The target is an ester cyclase from Chloroflexia bacterium, with the sequence: MSTDVNNALVRRWYDEFINGHDVDVLDALLAPDFVSHFLSGETGRSRDELKQIDGAMYAAFPDLRVAVEDMVVEGDRVAVRYSSQGTHGGNALGVPATGKAIAGTSMDIFRIADGKIAERWAELDFTGLLRQIGALPG

The starting nanobody, numbered sequentially along its chain, is: EVQLVESGGGLVQAGGSLRLSCVASGITFDDGLHAWYRQPPGNERDWVATILGDESGEADSVKGRFTVSRDNAKNTLYLQMNSLEPEDTATYYCWDFDYMIWGQGTLVTVSS

The predicted pose of the binder on its target:
């Protein structure tokens, strides 16, 4: 699998899926047996579950944008460090809109198989997000 | 099948206490993100408390009175509610962020 192909595929994840707020792009990007991992010890999330999670995130943060800060491609793996920003403008996911700005940094590792994203491991700063919108102290 | 089941609700007089439980099946509660919400009669569902790892936060209206905790050995999330007021009357829901599911709810009625 070419590193140029793997790079381009993962850039579509950020440019089209995340920044386009378009969960249906995942149908073109993901392998049939795709799984995404958010927390240690959990089973992982399917394509349809990821659509629901990110759809709810776009509702909570309608102006959510990310920027790829670093990308490393090695074999069938792509590692990404990215930054995010947005405004807490929706009543989705349990906390009413606060109007507060949020910002953070996160990392993903992707595994590519047969020209599709087959697996993703995410490290998200949920604690930082919750503190910024007032759902955790500090 | 993934399920959350709340229990421990009931009728209580103002100033009283209740402890709600949320038992998970089909998933394992871990150090992830979990929360309690409530829906007062005729109103929208409101956030009550969140727990992530060893950290927790409560809505201003319940701060100092409600405490969220988790017992991983029992696969159970708890909400300890003290100094209850009639305004706390609501159906209380447990919620899991990773699976984005609600329990069926447990009714708490606080009489004056």

All structures and binding outcomes described here are computational predictions, not measurements.

## Step 1: E55G/Y99N

The pair E55G/Y99N is predicted to weaken binding. In the starting design, E55 in CDR2 forms a salt bridge with target R131, and Y99 in CDR3 lies against target R45. Glycine cannot keep the charge pair, and asparagine offers less surface than tyrosine. Either loss could matter, but the variant cannot be placed reliably, and the starting sequence remains the working design.

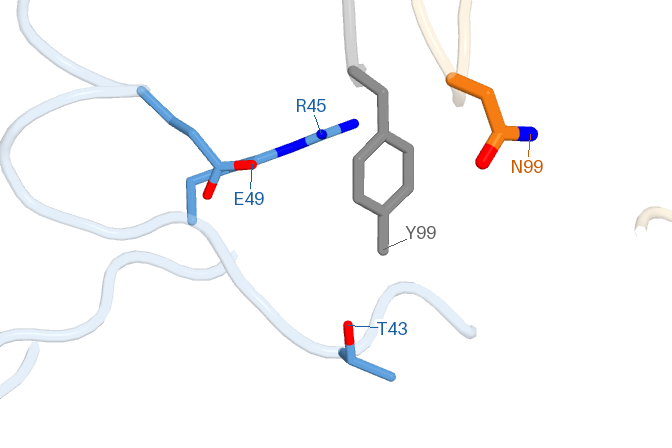
Y99N near target T43, R45 and E49, with the old side chain gray, the new one orange and target residues blue. Dashes in these pictures mark polar contacts in a single prediction; the text goes by what most predictions agree on, which may be fewer bonds.

## Step 2: Y99L/M100Q

With Y99L/M100Q in CDR3, predicted affinity increases. Position 99 gives up target R45 and only grazes E49 and Q52. Position 100 leaves the target's hydrophobic I53 and L93 for Q52, a reasonable neighbour for a polar glutamine. Meanwhile, binder F97 gains contact with target I53, so the benefit may come from a resettling of the loop. Both substitutions enter the working design.

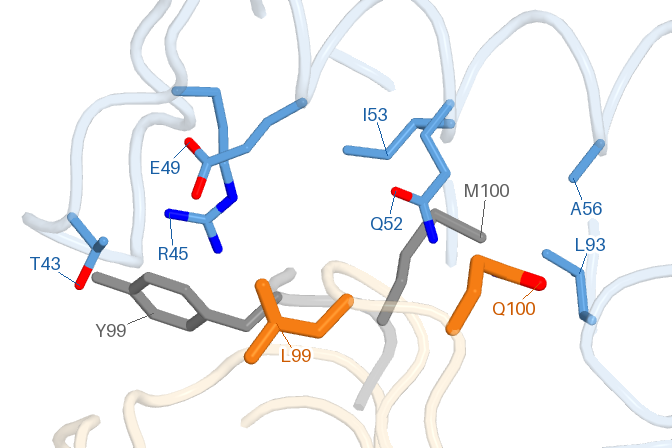
Y99L/M100Q with nearby target residues, including R45, E49, Q52, I53 and L93.

## Step 3: F97L

The F97L variant is expected to be a weaker binder. In the working design, this CDR3 phenylalanine sits among target I53, M57, L93 and F126. Leucine is also hydrophobic, but is probably too small to span that cluster. Its own contacts are uncertain, and F97 is retained.

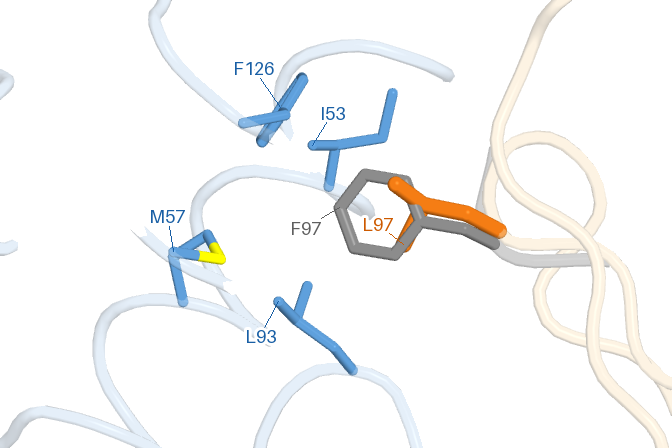
F97L, laid onto the earlier pose, with target I53, M57, L93 and F126.

## Step 4: F97E/D98I

Predicted binding is far weaker for F97E/D98I. The pair brings a carboxylate to the hydrophobic site of F97 and removes the one through which D98, also touching target I53, pairs with target R45. Both changes look chemically costly, although no dependable pose emerges to show their effects. Neither is kept.

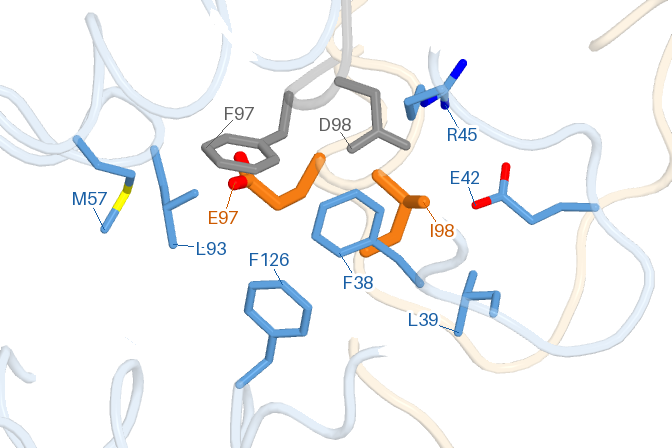
F97E/D98I with surrounding target residues, including R45, M57, L93 and F126.

## Step 5: F97D

On its own, F97D causes a large decrease in predicted affinity, and is discarded. The variant's placement is again uncertain, but aspartate would lose the ring's packing and find no charge partner among target I53, M57, L93 and F126. The penalty exceeds that of leucine, suggesting that nonpolar character matters here as well as size.

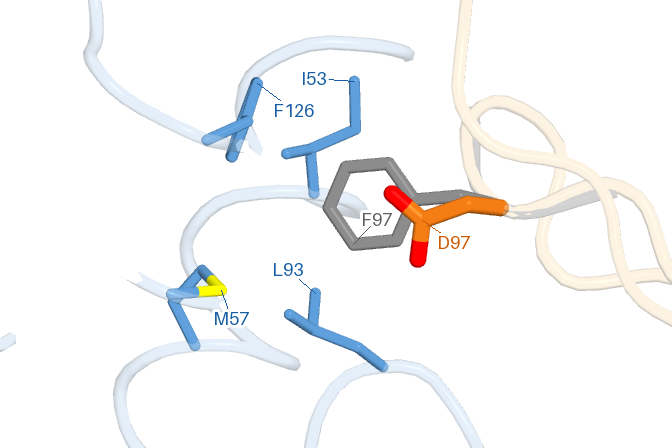
F97D, laid onto the earlier pose, beside target I53, M57, L93 and F126.

## Step 6: F97L/L99Y

The combination F97L/L99Y is inferior by the score and is set aside. Tyrosine replaces a leucine that only brushes target E49 and Q52, but the model cannot say with confidence where the new side chains lie. Since F97L alone is also unfavorable, the result shows only that Y99 does not make up for the lost ring.

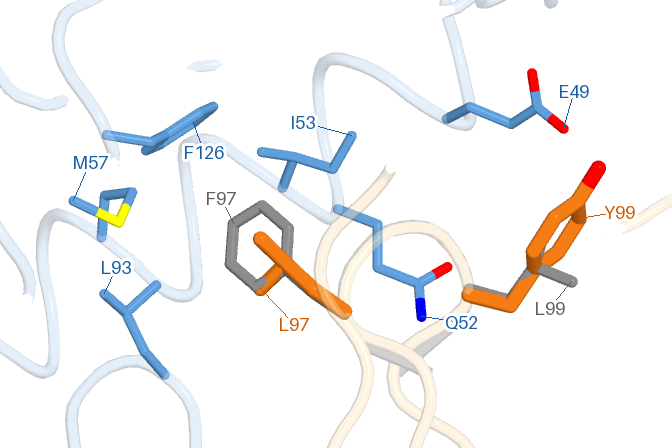
F97L/L99Y, laid onto the earlier pose, with target E49, Q52, I53, M57, L93 and F126.

## Step 7: L52Y/D98R

Together, L52Y/D98R are predicted to strengthen binding. In CDR2, tyrosine covers the same target residues as leucine, F126, T127 and L130, with a broader side chain. In CDR3, the charge reversal trades a salt bridge to target R45 for one to target E49, leaving R98 close to the like charge of R45. Binder F97 also loses target M57. The pair is carried forward, though the two contributions cannot be separated.

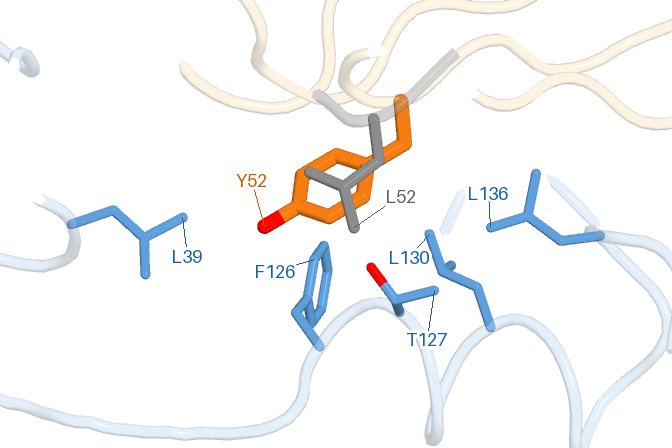
L52Y with target L39, F126, T127, L130 and L136.

## Step 8: G53L

Predicted binding is stronger with G53L, which joins the working design. The CDR2 glycine has no steady partner, whereas leucine lightly touches target L39 and T127. Elsewhere, binder R98 gains packing against target T43 and a hydrogen bond to the backbone of G44. The leucine's own contacts are so slight that part of its effect may be indirect.

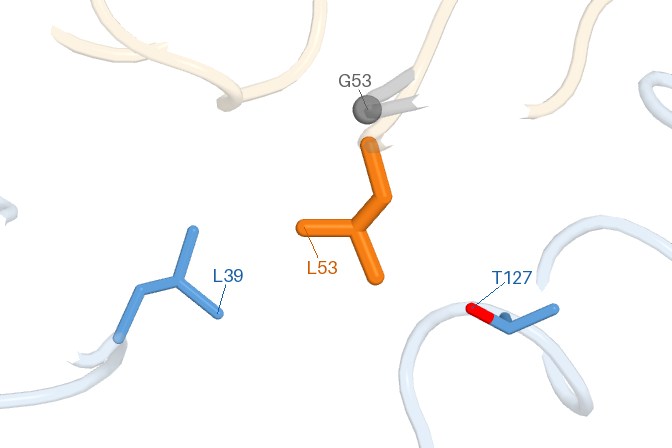
G53L beside target L39 and T127.

## Step 9: Y52H/L99F

Introducing Y52H/L99F decreases predicted affinity. Histidine keeps the tyrosine's contacts with target F126, T127 and L130 and adds a hydrogen bond to T127. Position 99 exchanges packing on target E49 for a backbone hydrogen bond to Q52. The contacts do not explain the decline, though a smaller, more polar ring may cover the patch at F126 less well. The working design is unchanged.

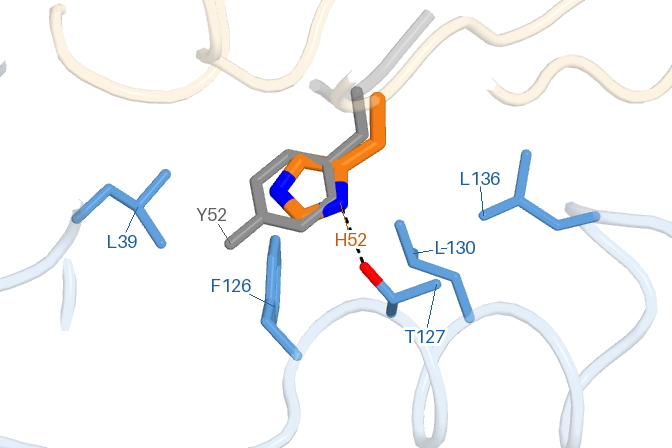
Y52H with target L39, F126, T127, L130 and L136.

## Step 10: G32F/L99M

Predicted binding is essentially unchanged by G32F/L99M. In CDR1, phenylalanine rests on target L39 and F126, where glycine only skims L39. Methionine at 99 loosens the contact with target E49 and brushes Q52, while binder D30 gains a salt bridge to target R45. The added contacts bring no net benefit, and the pair is not adopted.

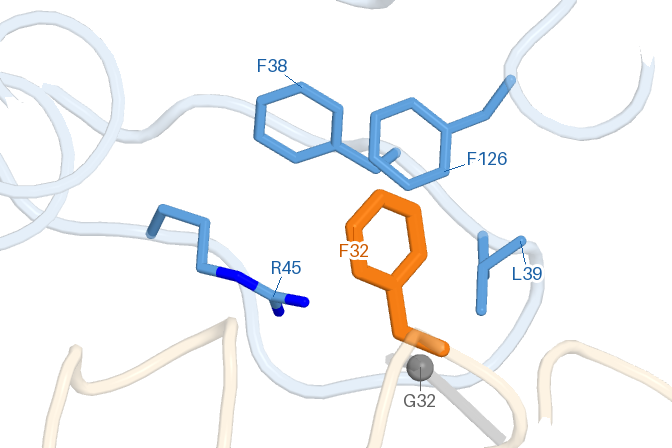
G32F among target F38, L39, R45 and F126.

## Step 11: L53N/S56E

The CDR2 variant L53N/S56E is expected to bind more weakly. Asparagine loses the leucine's light contact with target L39 and T127, and glutamate, like serine, stays at the fringe of target L136 and P137. A preference for leucine at 53 would agree with step 8, but a charge beside nonpolar residues could also contribute. Both substitutions are dropped.

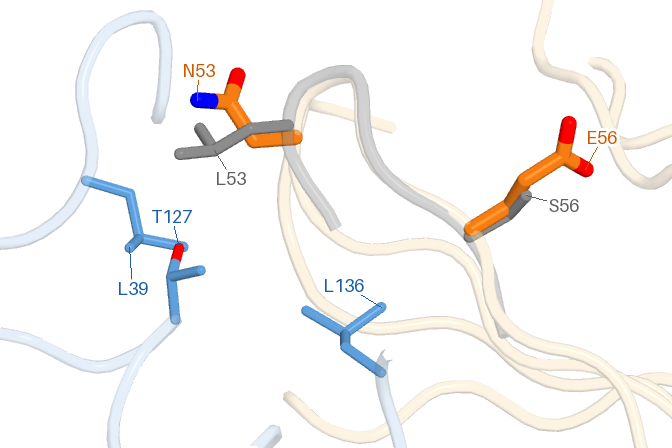
L53N/S56E near target L39, T127 and L136.

## Step 12: W95I

A large fall in predicted affinity follows W95I. The CDR3 tryptophan lies against target G94, whereas isoleucine makes no lasting contact. Binder F97 also loses target I53, and binder R98 its hydrogen bond to target G44. The broad indole therefore seems both to cover the target loop and to position the rest of CDR3, and it is retained.

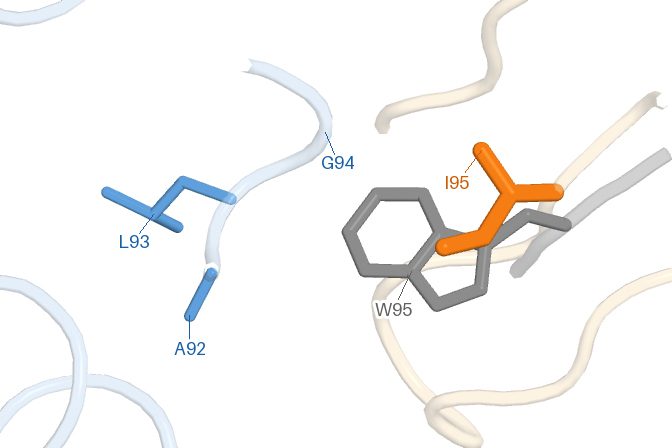
W95I beside target A92, L93 and G94.

## Step 13: T50L/Q100V

The pair T50L/Q100V is inferior by the score. Leucine in CDR2 presses on target L130 and L136, where threonine only grazes A135 and L136, and valine at 100 nearly loses target Q52. Binder L33, W95 and F97 lose target L130, G94 and F126, respectively. The leucine may crowd out established packing, though the valine could share responsibility. Neither is carried forward.

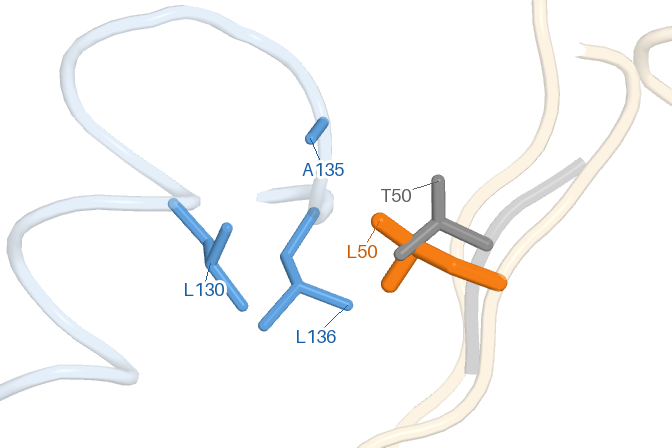
T50L with target L130, A135 and L136.

## Step 14: G57L/F97W

With G57L/F97W, predicted affinity stays about the same. Leucine in CDR2 firms up glycine's marginal contact with target A135, L136 and P137, while framework W47 loses A135. Tryptophan at 97 keeps target I53, L93 and F126 and also reaches A56 and M57. The site appears to accept a larger aromatic ring, but without an overall gain the working design stands.

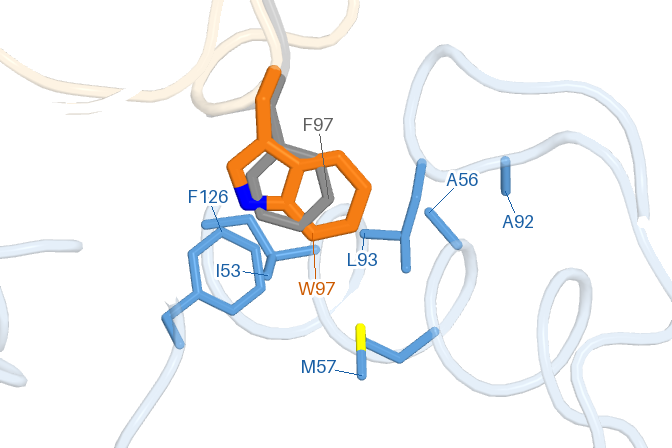
F97W among target I53, A56, M57, A92, L93 and F126.

## Step 15: D31N/L99Y

The D31N/L99Y variant is expected to be a stronger binder and becomes the working design. Asparagine removes a negative charge from CDR1 while keeping the faint contact with target L39. Position 99 exchanges packing on target E49 for a backbone hydrogen bond to Q52, and binder R98 replaces packing on target T43 with a hydrogen bond. The bond to Q52 also appears in the unfavorable steps 9 and 11, so it is unlikely to explain the gain alone.

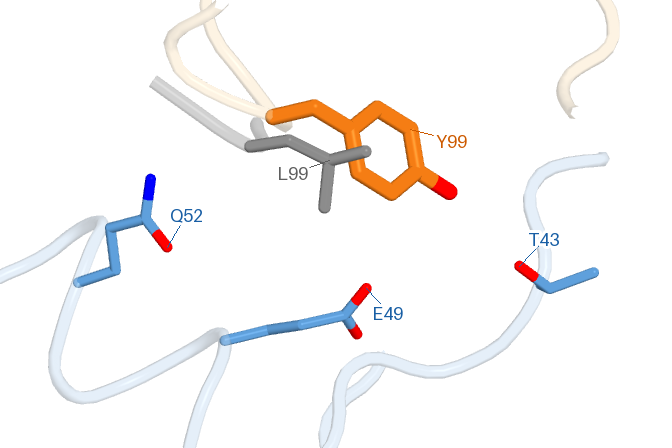
L99Y near target T43, E49 and Q52.

## Step 16: W95L

Replacing the CDR3 tryptophan by W95L is predicted to weaken binding. Tryptophan now covers target L93 and G94, while leucine only just reaches G94. Binder F97 loses target F126, and binder R98 a hydrogen bond to target T43. The penalty is milder than for isoleucine in an earlier background, but both results suggest that an aliphatic side chain cannot stand in for the indole. W95 stays.

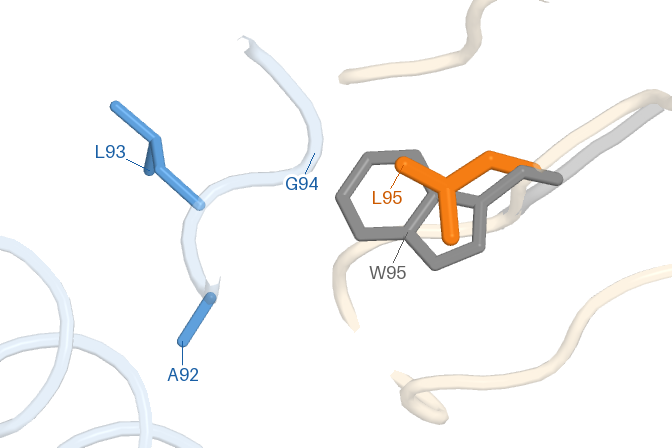
W95L beside target A92, L93 and G94.

## Step 17: R98T

Predicted affinity decreases with R98T. Despite the nearby target R45, arginine forms salt bridges with target E42 and E49 and hydrogen bonds with T43 and the backbone of T43 and G44. Threonine instead bonds to R45 and touches target I53, and binder Y99 and Q100 both lose target Q52. The length and charge of arginine probably sustain a network that threonine cannot, so R98 is kept.

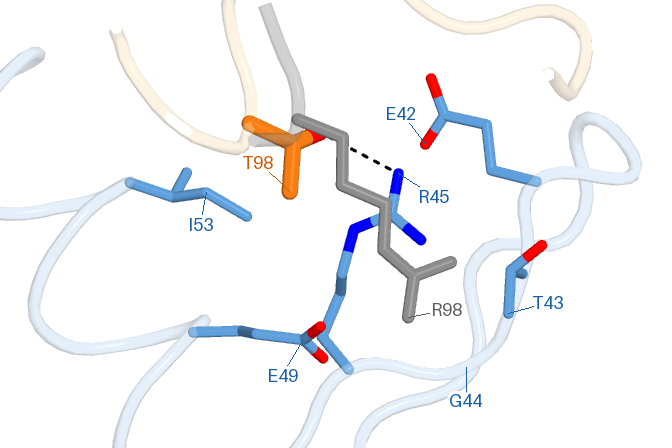
R98T with target E42, T43, G44, R45, E49 and I53.

## Step 18: L33V

Although chemically conservative, L33V makes predicted binding far weaker and is rejected. In CDR1, leucine touches target F126 and L130, but the shorter valine reaches only F126. Binder D30 and N31 gain contacts around target G41, while binder T50, R98 and Q100 lose target A135, E42 and Q52, respectively. These scattered changes suggest that leucine helps set the seating of the whole nanobody.

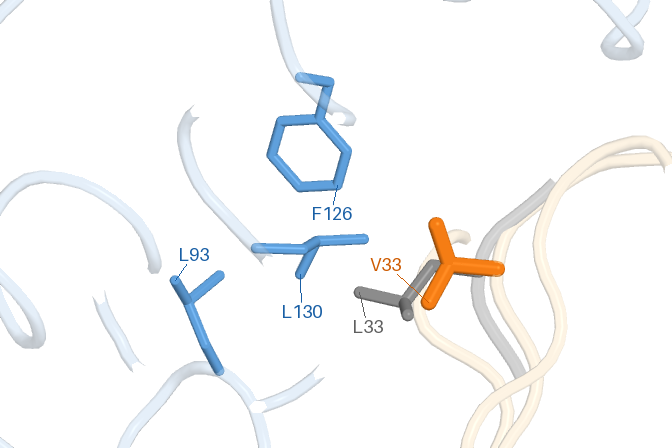
L33V with target L93, F126 and L130.

## The final design and the target's preferences

The best design is that of step 15, carrying D31N/L52Y/G53L/D98R/M100Q, with position 99 returned to tyrosine. It is far superior to the start by the score, and its interface is predicted with moderate confidence. Its sequence is: EVQLVESGGGLVQAGGSLRLSCVASGITFDNGLHAWYRQPPGNERDWVATIYLDESGEADSVKGRFTVSRDNAKNTLYLQMNSLEPEDTATYYCWDFRYQIWGQGTLVTVSS

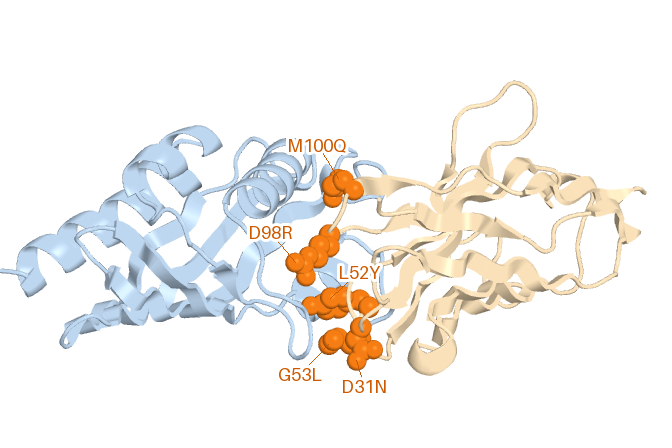
The final complex, with the target pale blue, the binder pale orange and side chains that differ from the start as orange spheres.

The predictions favor a hydrophobic core built from binder L33 against target F126 and L130, W95 against target L93 and G94, and a large aromatic residue at 97 against target I53, L93 and F126. Binder Y52 extends this surface over the helix bearing target T127, and leucine is favored at neighbouring position 53. Framework Y37 and W47, never varied, meet the target's G94 to P96 loop.

At the polar edge, the predictions favor arginine at 98, bridging target E42 and E49. Binder E55 pairs with target R131 and Q100 rests on target Q52, though neither is tested alone, and position 99 shows no clear preference. The changes to avoid are smaller side chains at 33, 95, 97 or 98 and, especially, an acidic residue at 97. Extra hydrophobic bulk at 32, 50 or 57 adds local contacts but, in the combinations tried, no predicted affinity.